# Substitutions in an antibody Fv directed at an ACT domain protein

An arginine stands out on the target's β-sheet, two positions along the strand from a glutamate, in a site that also offers aromatic and aliphatic side chains. The target is an ACT domain-containing protein from Intrasporangiaceae, and the sequence used may be a single domain of it.

Target sequence: MATRAFVVPGAAEGATVLEVRSRDRVGLLYDLGRCLAAAGLSVRSAHIATYAGQTLDTFYLTEPRGGQLSPGRVAATVAAVIDCCDG

Starting Fv: VH: EVQLVESGGGLVQPGGSLRLSCAASGFDFDDYYMHWVRQAPGKGLEWVAYINPDSGVTSYADSVKGRFTISADTSKNTAYLQMNSLRAEDTAVYYCARSAMFPTENVKDDDGDTFDYWGQGTLVTVSS VL: DIQMTQSPSSLSASVGDRVTITCRASQSISNYLAWYQQKPGKAPKLLIYSASSLQSGVPSRFSGSRSGTDFTLTISSLQPEDFATYYCQQDYQYPYTFGQGTKVEIK

Modelled complex:
């Protein structure tokens, strides 16, 4: 199973919603948290769901000053999250 | 055993409102995205909206954004589509469909948001 | 939005013929492509997911393949029950989009 990370357009006011689907593993959520923090993003909230060795994590992300992530930051964040989950 | 049953379609005037229901059974409702997909008479398929019933996350096609609201009641295993400010171009058969959040169990080994089960559809006609 | 362009719009074929339908994505969508069959008055039915994986209960005469952004549904030996309209759908990113459909008629 390949990791997917994708934006849900318009799903939240003032935040960018990112859904991440990945194979569950020891340390996955910790690694994701570190990855998002290293990208300089604020996590407003998260919803974590796990079933049968799979995880679906929903992150409500903002720029440090608040608000939606810029398009360039979105693309970089998606790539970094995929690398972090697969690494 | 998996069933999705749409209801609530009918004839409505432009500017009017209608609420569709999709009653689900035979699966764990919280493990599936619920979608609405519509098909205008003689035309192709158009994705309308989805909801994650567990997280409450929703998204909409641009053609309906601001006018339609998708919701779910997990205690009733039912998704809803509230349609306001209806226009003639909203005339269509409305299908509900599901896709797996966790494709390893109920969709083949590859991930994706494919629609493995669909309801029979309910017709919405918007006409003067 | 990702546009999905199907060809042909319609075709006629005889029972036993090999039928090929193509779908082209306007950008890379990896393998996130599904094929559906729809008969008149019925809901669509999933045939192929992830470009080439056969859905459970679907006859093996159906197959899917990918070359770059071009995707193909093949029916190796057309049966009377296969005349229907076929749709591709990308599930790579929102909004999910469908091709315009291909109607398969039996001569």

All structures and binding changes described here are computational predictions, not experimental observations. Binder residues are labelled VH or VL, and unlabelled residues belong to the target. Numbering is sequential along each chain and follows no antibody scheme.

In the starting model, VH Phe102 of CDR-H3 lies across the target segment from Ala49 to Leu56, and VH Asp113 forms a salt bridge with Arg21. CDR-H1 and CDR-H2 supply hydrogen bonds to Glu19, Arg21 and His47, while VL meets the stretch from Arg4 to Pro9.

## Trial 1: VH D31S

VH D31S leaves predicted binding essentially where it is. The CDR-H1 aspartate only grazes Tyr51, and the smaller serine makes no lasting contact, so the negative charge appears to contribute little. The starting design remains the running best.

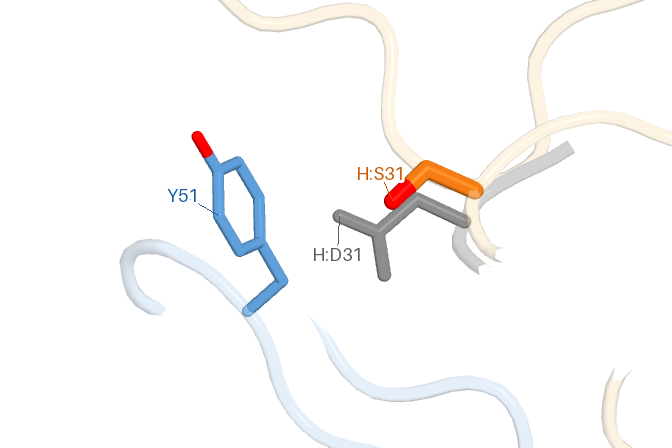
VH D31S beside Tyr51, with the old side chain in gray, the new one in orange and the target in blue. In every panel, a dashed line is a polar contact in that particular model; the text counts only contacts that most of the models share.

## Trial 2: VH S55Q and VL Y94M

The modeled complex suggests that VH S55Q with VL Y94M does not appreciably change binding. The glutamine stays against His47 and reaches Thr58 with a hydrogen bond, while the methionine keeps the tyrosine's contacts with Val8 and Pro9 but loses Phe6.

Nearby, VH Tyr33 gives up Arg21 and its packing against Glu19. VH Asn52 now hydrogen-bonds to Glu19, and the backbones of VH Ala100 and VH Met101 to Arg21. Gains and losses may cancel, and neither substitution is kept.

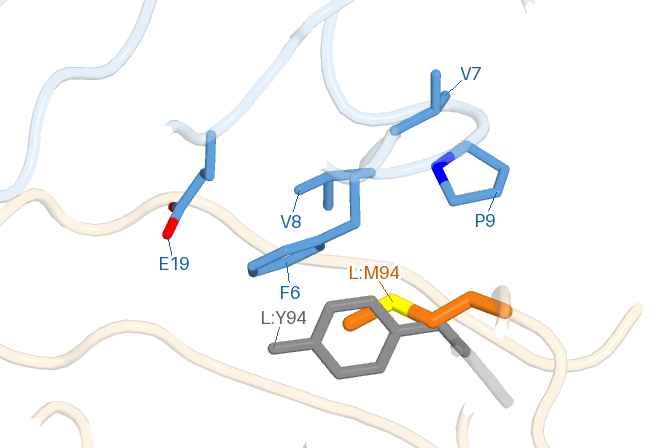
VL Y94M with Phe6, Val8 and Pro9 of the target.

## Trial 3: VH V57L

The VH V57L variant is predicted to bind about as well as the running best. This CDR-H2 valine rests against Val8 and Val17, and leucine extends the contact to Ala11 and Glu19. A slightly longer aliphatic side chain seems to fit without adding much, and valine stays.

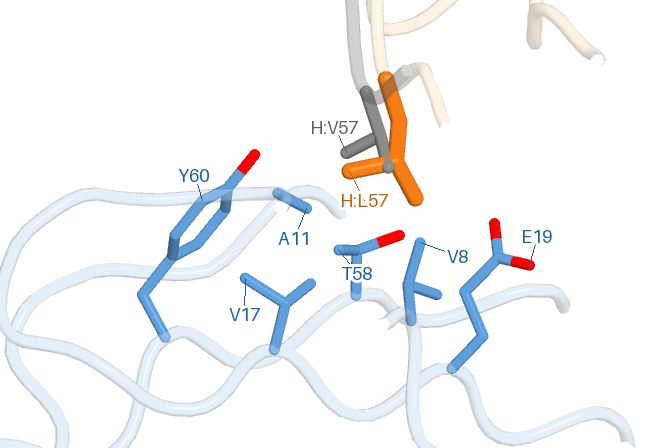
VH V57L among Val8, Ala11, Val17 and Glu19.

## Trial 4: VH V57F and VL Y32L

Per the model, VH V57F with VL Y32L probably impairs recognition severely. Beforehand, VH Val57 touches Val8 and Val17, and VL Tyr32 lies along Arg4. The variant cannot be placed reliably on the target, so its contacts are unknown. A rigid phenyl ring may crowd the target valines, or Arg4 may miss its aromatic neighbour. Both substitutions are discarded.

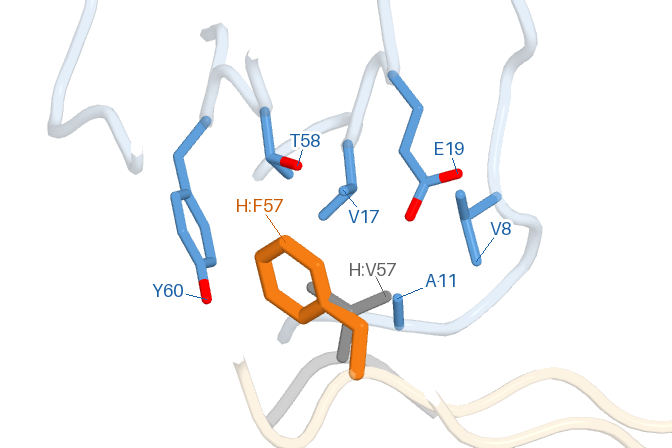
VH V57F with Val8, Val17, Thr58 and Tyr60.

## Trial 5: VH D54Y and VH E105D

VH D54Y with VH E105D pushes predicted binding sharply downward. VH Asp54 sits against His47 and hydrogen-bonds to it, whereas VH Glu105 only brushes Ala52. No dependable structure emerges for the variant. Replacing a compact partner of His47 with a bulky ring is the likelier cause, although the two effects are not separated. Neither is kept.

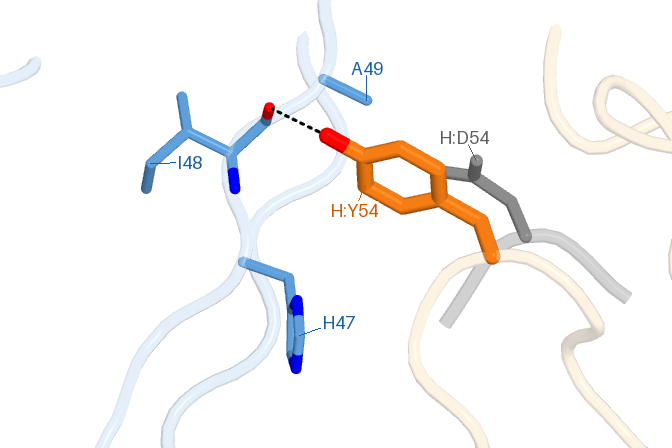
VH D54Y near His47, Ile48 and Ala49.

## Trial 6: VH G112L

The modeled complex suggests that VH G112L tightens binding relative to the running best. Glycine at this CDR-H3 position scarcely reaches Arg4 and Arg21, whereas leucine settles against Arg21. VH Tyr33 stops packing against that arginine, and VH Asp113 gains a salt bridge to Arg4.

Arginine has a long hydrocarbon stem that suits a nonpolar neighbour, and replacing glycine may also steady the loop. This variant becomes the running best.

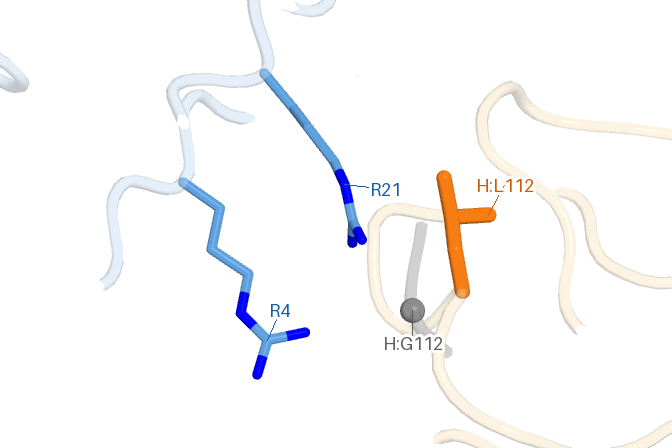
VH G112L with Arg4 and Arg21.

## Trial 7: VH Y33R

The VH Y33R variant is expected to bind the target better. The CDR-H1 tyrosine hydrogen-bonds to Glu19 and Arg21. Arginine instead forms a salt bridge with Glu19, at the price of bringing its positive charge close to Arg21. The attraction may outweigh the repulsion, or removing the ring may itself help. The substitution is carried forward.

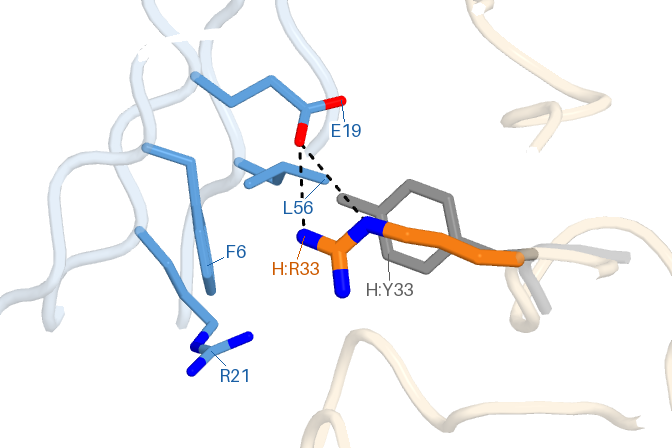
VH Y33R with Phe6, Glu19, Arg21 and Leu56.

## Trial 8: VL Q93S

Per the model, VL Q93S probably leaves recognition intact. Neither glutamine nor serine makes a persistent target contact from this CDR-L3 position, which fits the lack of effect. The running best is unchanged.

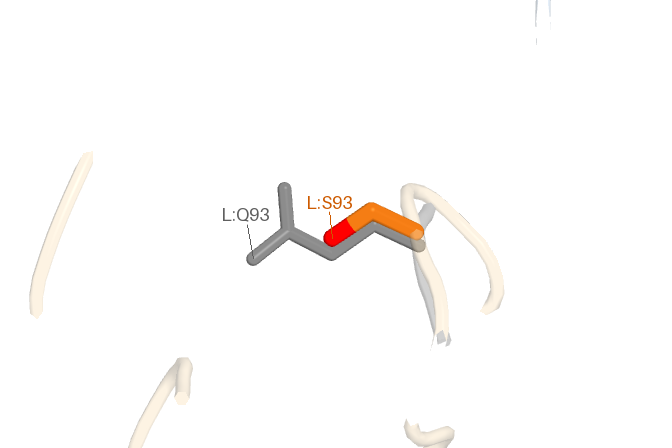
VL Q93S, with no target residue near enough to be drawn.

## Trial 9: VH F102D and VH L112Q

VH F102D with VH L112Q drives computed binding steeply downward. In the running best, the phenylalanine contacts Ala49, Tyr51, Gln54, Thr55 and Leu56, and the leucine covers Arg21. The model finds no trustworthy arrangement for the variant. Both changes replace nonpolar surface with polar groups, and burying a carboxylate in place of the ring would plausibly be costly. The pair is dropped.

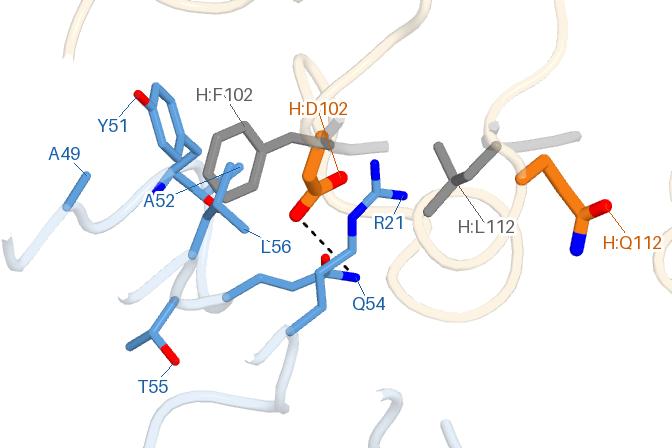
VH F102D and VH L112Q with Arg21, Ala49, Tyr51 and Leu56.

## Trial 10: VH M101E and VH F102Y

Modeling suggests that VH M101E with VH F102Y loosens binding greatly. VH Met101 leans on Leu56 and hydrogen-bonds to Arg21 through its backbone, next to the patch occupied by VH Phe102. The variant's position on the target is uncertain. A charge beside Leu56 or an added hydroxyl on the ring could each disturb this region, and neither can be singled out. Both original residues stay.

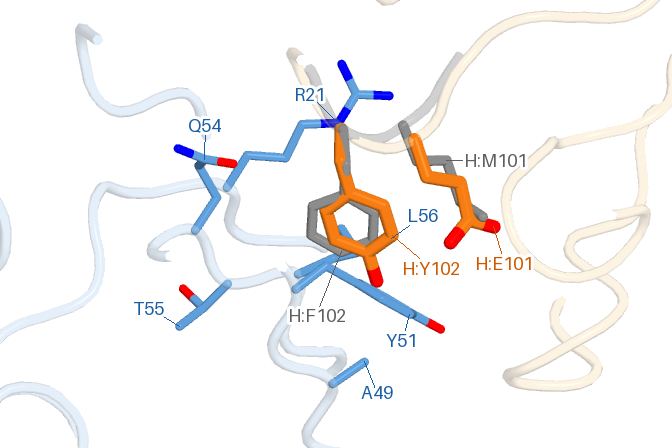
VH M101E and VH F102Y with Arg21, Tyr51, Gln54 and Leu56.

## Trial 11: VH D31L and VL Y96W

The variant carrying VH D31L and VL Y96W is predicted to bind better. Marginal contacts become real packing at both positions, with the leucine against Tyr51 and the larger tryptophan ring against Phe6. VH Leu112 also reaches Met1, and VL Tyr94 regains contact with Val8.

Fuller coverage of the target's aromatic rings is a reasonable explanation, though each substitution's share is unknown. Both join the running best.

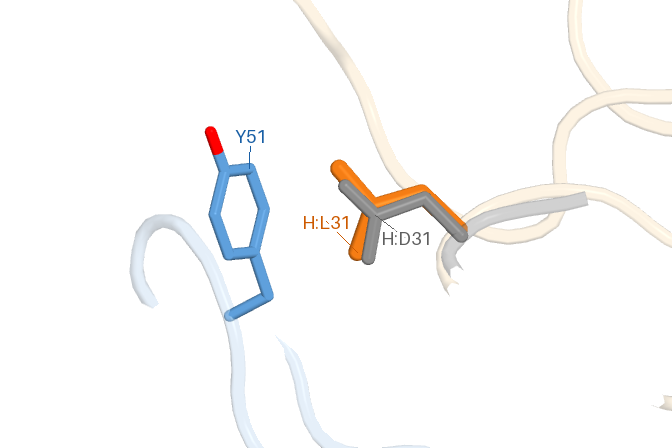
VH D31L beside Tyr51.

## Trial 12: VH Y50N and VH N106T

Per the model, VH Y50N with VH N106T probably enhances recognition. VH Tyr50 touches Val8 and hydrogen-bonds to Glu19, and asparagine retains neither interaction. VH position 106 has no stable target contact before or after. The contacts therefore do not explain the gain. Both substitutions are carried forward.

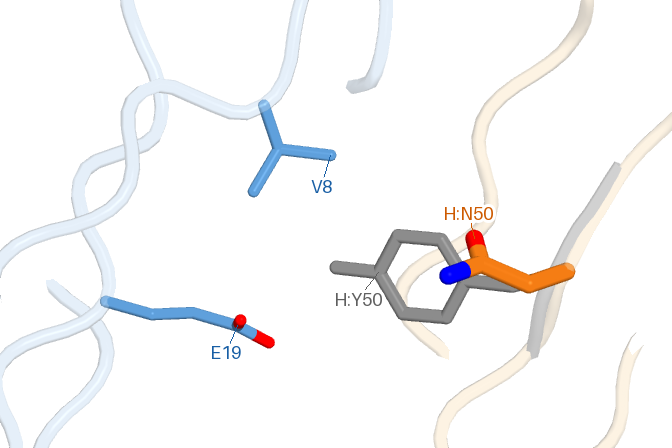
VH Y50N with Val8 and Glu19.

## Trial 13: VH R33Y and VL Y94T

VH R33Y with VL Y94T sends predicted binding far downward. Restoring the VH tyrosine exchanges the Glu19 salt bridge for hydrogen bonds to Glu19 and Arg21. VL Tyr94 spans Phe6, Val8 and Pro9, whereas the short threonine only skims Pro9. In CDR-H3, VH Met101 and VH Leu112 lose their contacts with Arg21, and VH Asp109 loses Met1.

Trial 7 suggests that the reversion is unfavorable, and the lost VL packing may add to the cost. The running best stands.

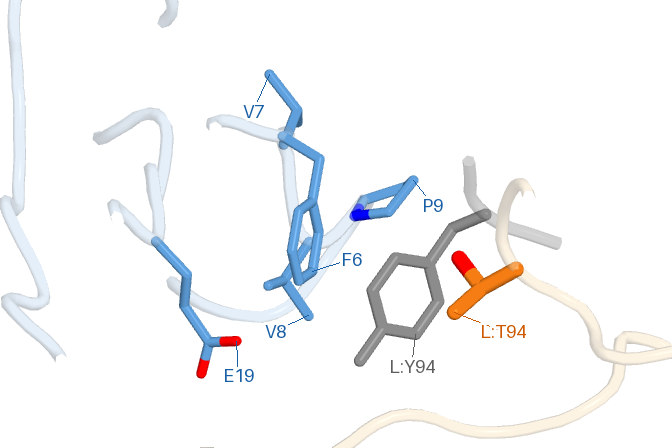
VL Y94T with Phe6, Val8 and Pro9.

## Trial 14: VH L31T and VH V57Y

The modeled complex suggests that VH L31T with VH V57Y weakens binding by a wide margin. Threonine preserves the leucine's contact with Tyr51. The tyrosine, however, leaves Val8 and Val17 for Thr58, and VH Phe102 loses Ala49. Together with trials 3 and 4, this suggests that VH position 57 accepts aliphatic side chains more readily than rings, although neither aromatic residue is tested alone. The pair is not retained.

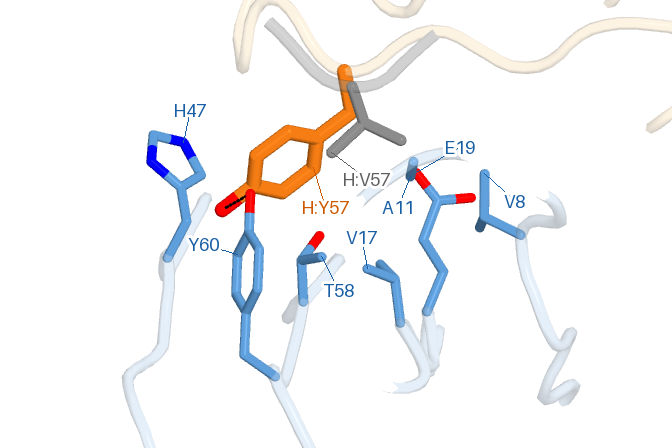
VH V57Y with Val8, Val17, His47 and Thr58.

## Trial 15: VH R33T and VH P103A

The variant with VH R33T and VH P103A is expected to bind about the same. Threonine loses the Glu19 salt bridge but also removes the like charge near Arg21. Alanine replaces the proline's packing against Gln54 with a backbone hydrogen bond, while VH Thr104 meets Tyr51 and VH Asp109 hydrogen-bonds to the Met1 backbone.

These gains may offset the lost bridge, or the arginine's net contribution may be modest. Neither substitution is adopted.

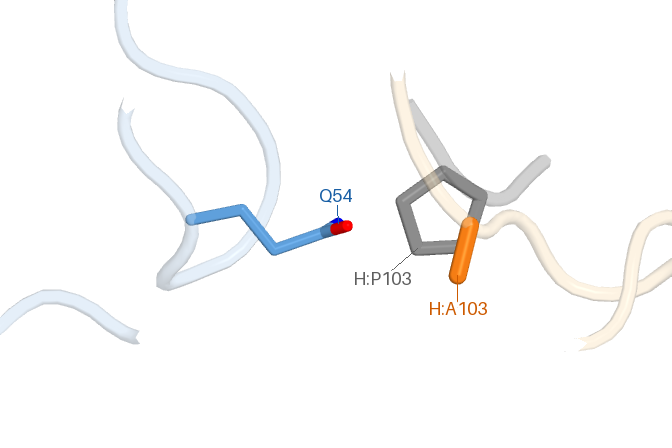
VH P103A beside Gln54.

## The final design and what the target favors

The overall best is the design from trial 12, which is predicted to bind far better than the start. It carries VH D31L, Y33R, Y50N, N106T and G112L, together with VL Y96W.

Final Fv: VH: EVQLVESGGGLVQPGGSLRLSCAASGFDFDLYRMHWVRQAPGKGLEWVANINPDSGVTSYADSVKGRFTISADTSKNTAYLQMNSLRAEDTAVYYCARSAMFPTETVKDDDLDTFDYWGQGTLVTVSS VL: DIQMTQSPSSLSASVGDRVTITCRASQSISNYLAWYQQKPGKAPKLLIYSASSLQSGVPSRFSGSRSGTDFTLTISSLQPEDFATYYCQQDYQYPWTFGQGTKVEIK

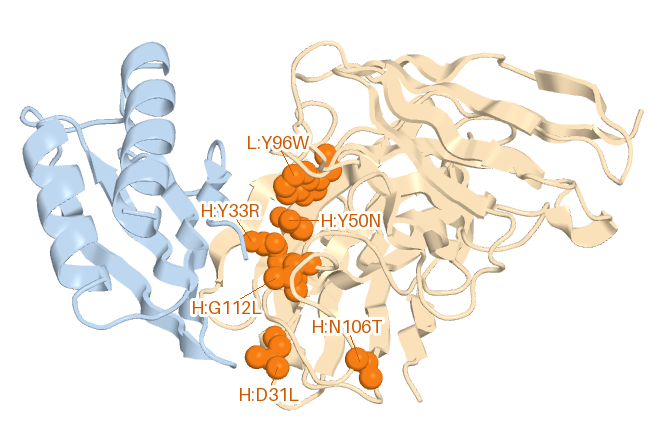
The whole final complex, with the target in pale blue, the binder in pale orange and side chains that differ from the start as orange spheres.

The predictions favor nonpolar coverage of the target's sheet. VH Met101 and VH Phe102 occupy the region around Tyr51 and Leu56, with VH Leu31 also against Tyr51. Large aromatic residues at VL positions 94 and 96 cover Phe6 to Pro9, although methionine at 94 is tolerated in one pair. Valine or leucine at VH position 57 suits Val8 and Val17.

Around the charged residues, the models favor leucine at VH position 112 against Arg21, with VH Asp113 bridging Arg4 and Arg21 and VL Tyr32 alongside Arg4. Facing Glu19, arginine is preferred to tyrosine at VH position 33, but its salt bridge appears replaceable. VH Asp54 supplies a small polar partner for His47.

The predictions argue against aromatic rings at VH positions 54 and 57, added polarity at VH positions 101, 102 and 112, leucine at VL position 32 and a short side chain at VL position 94. Each of these cautions rests on paired substitutions, so the individual costs remain uncertain.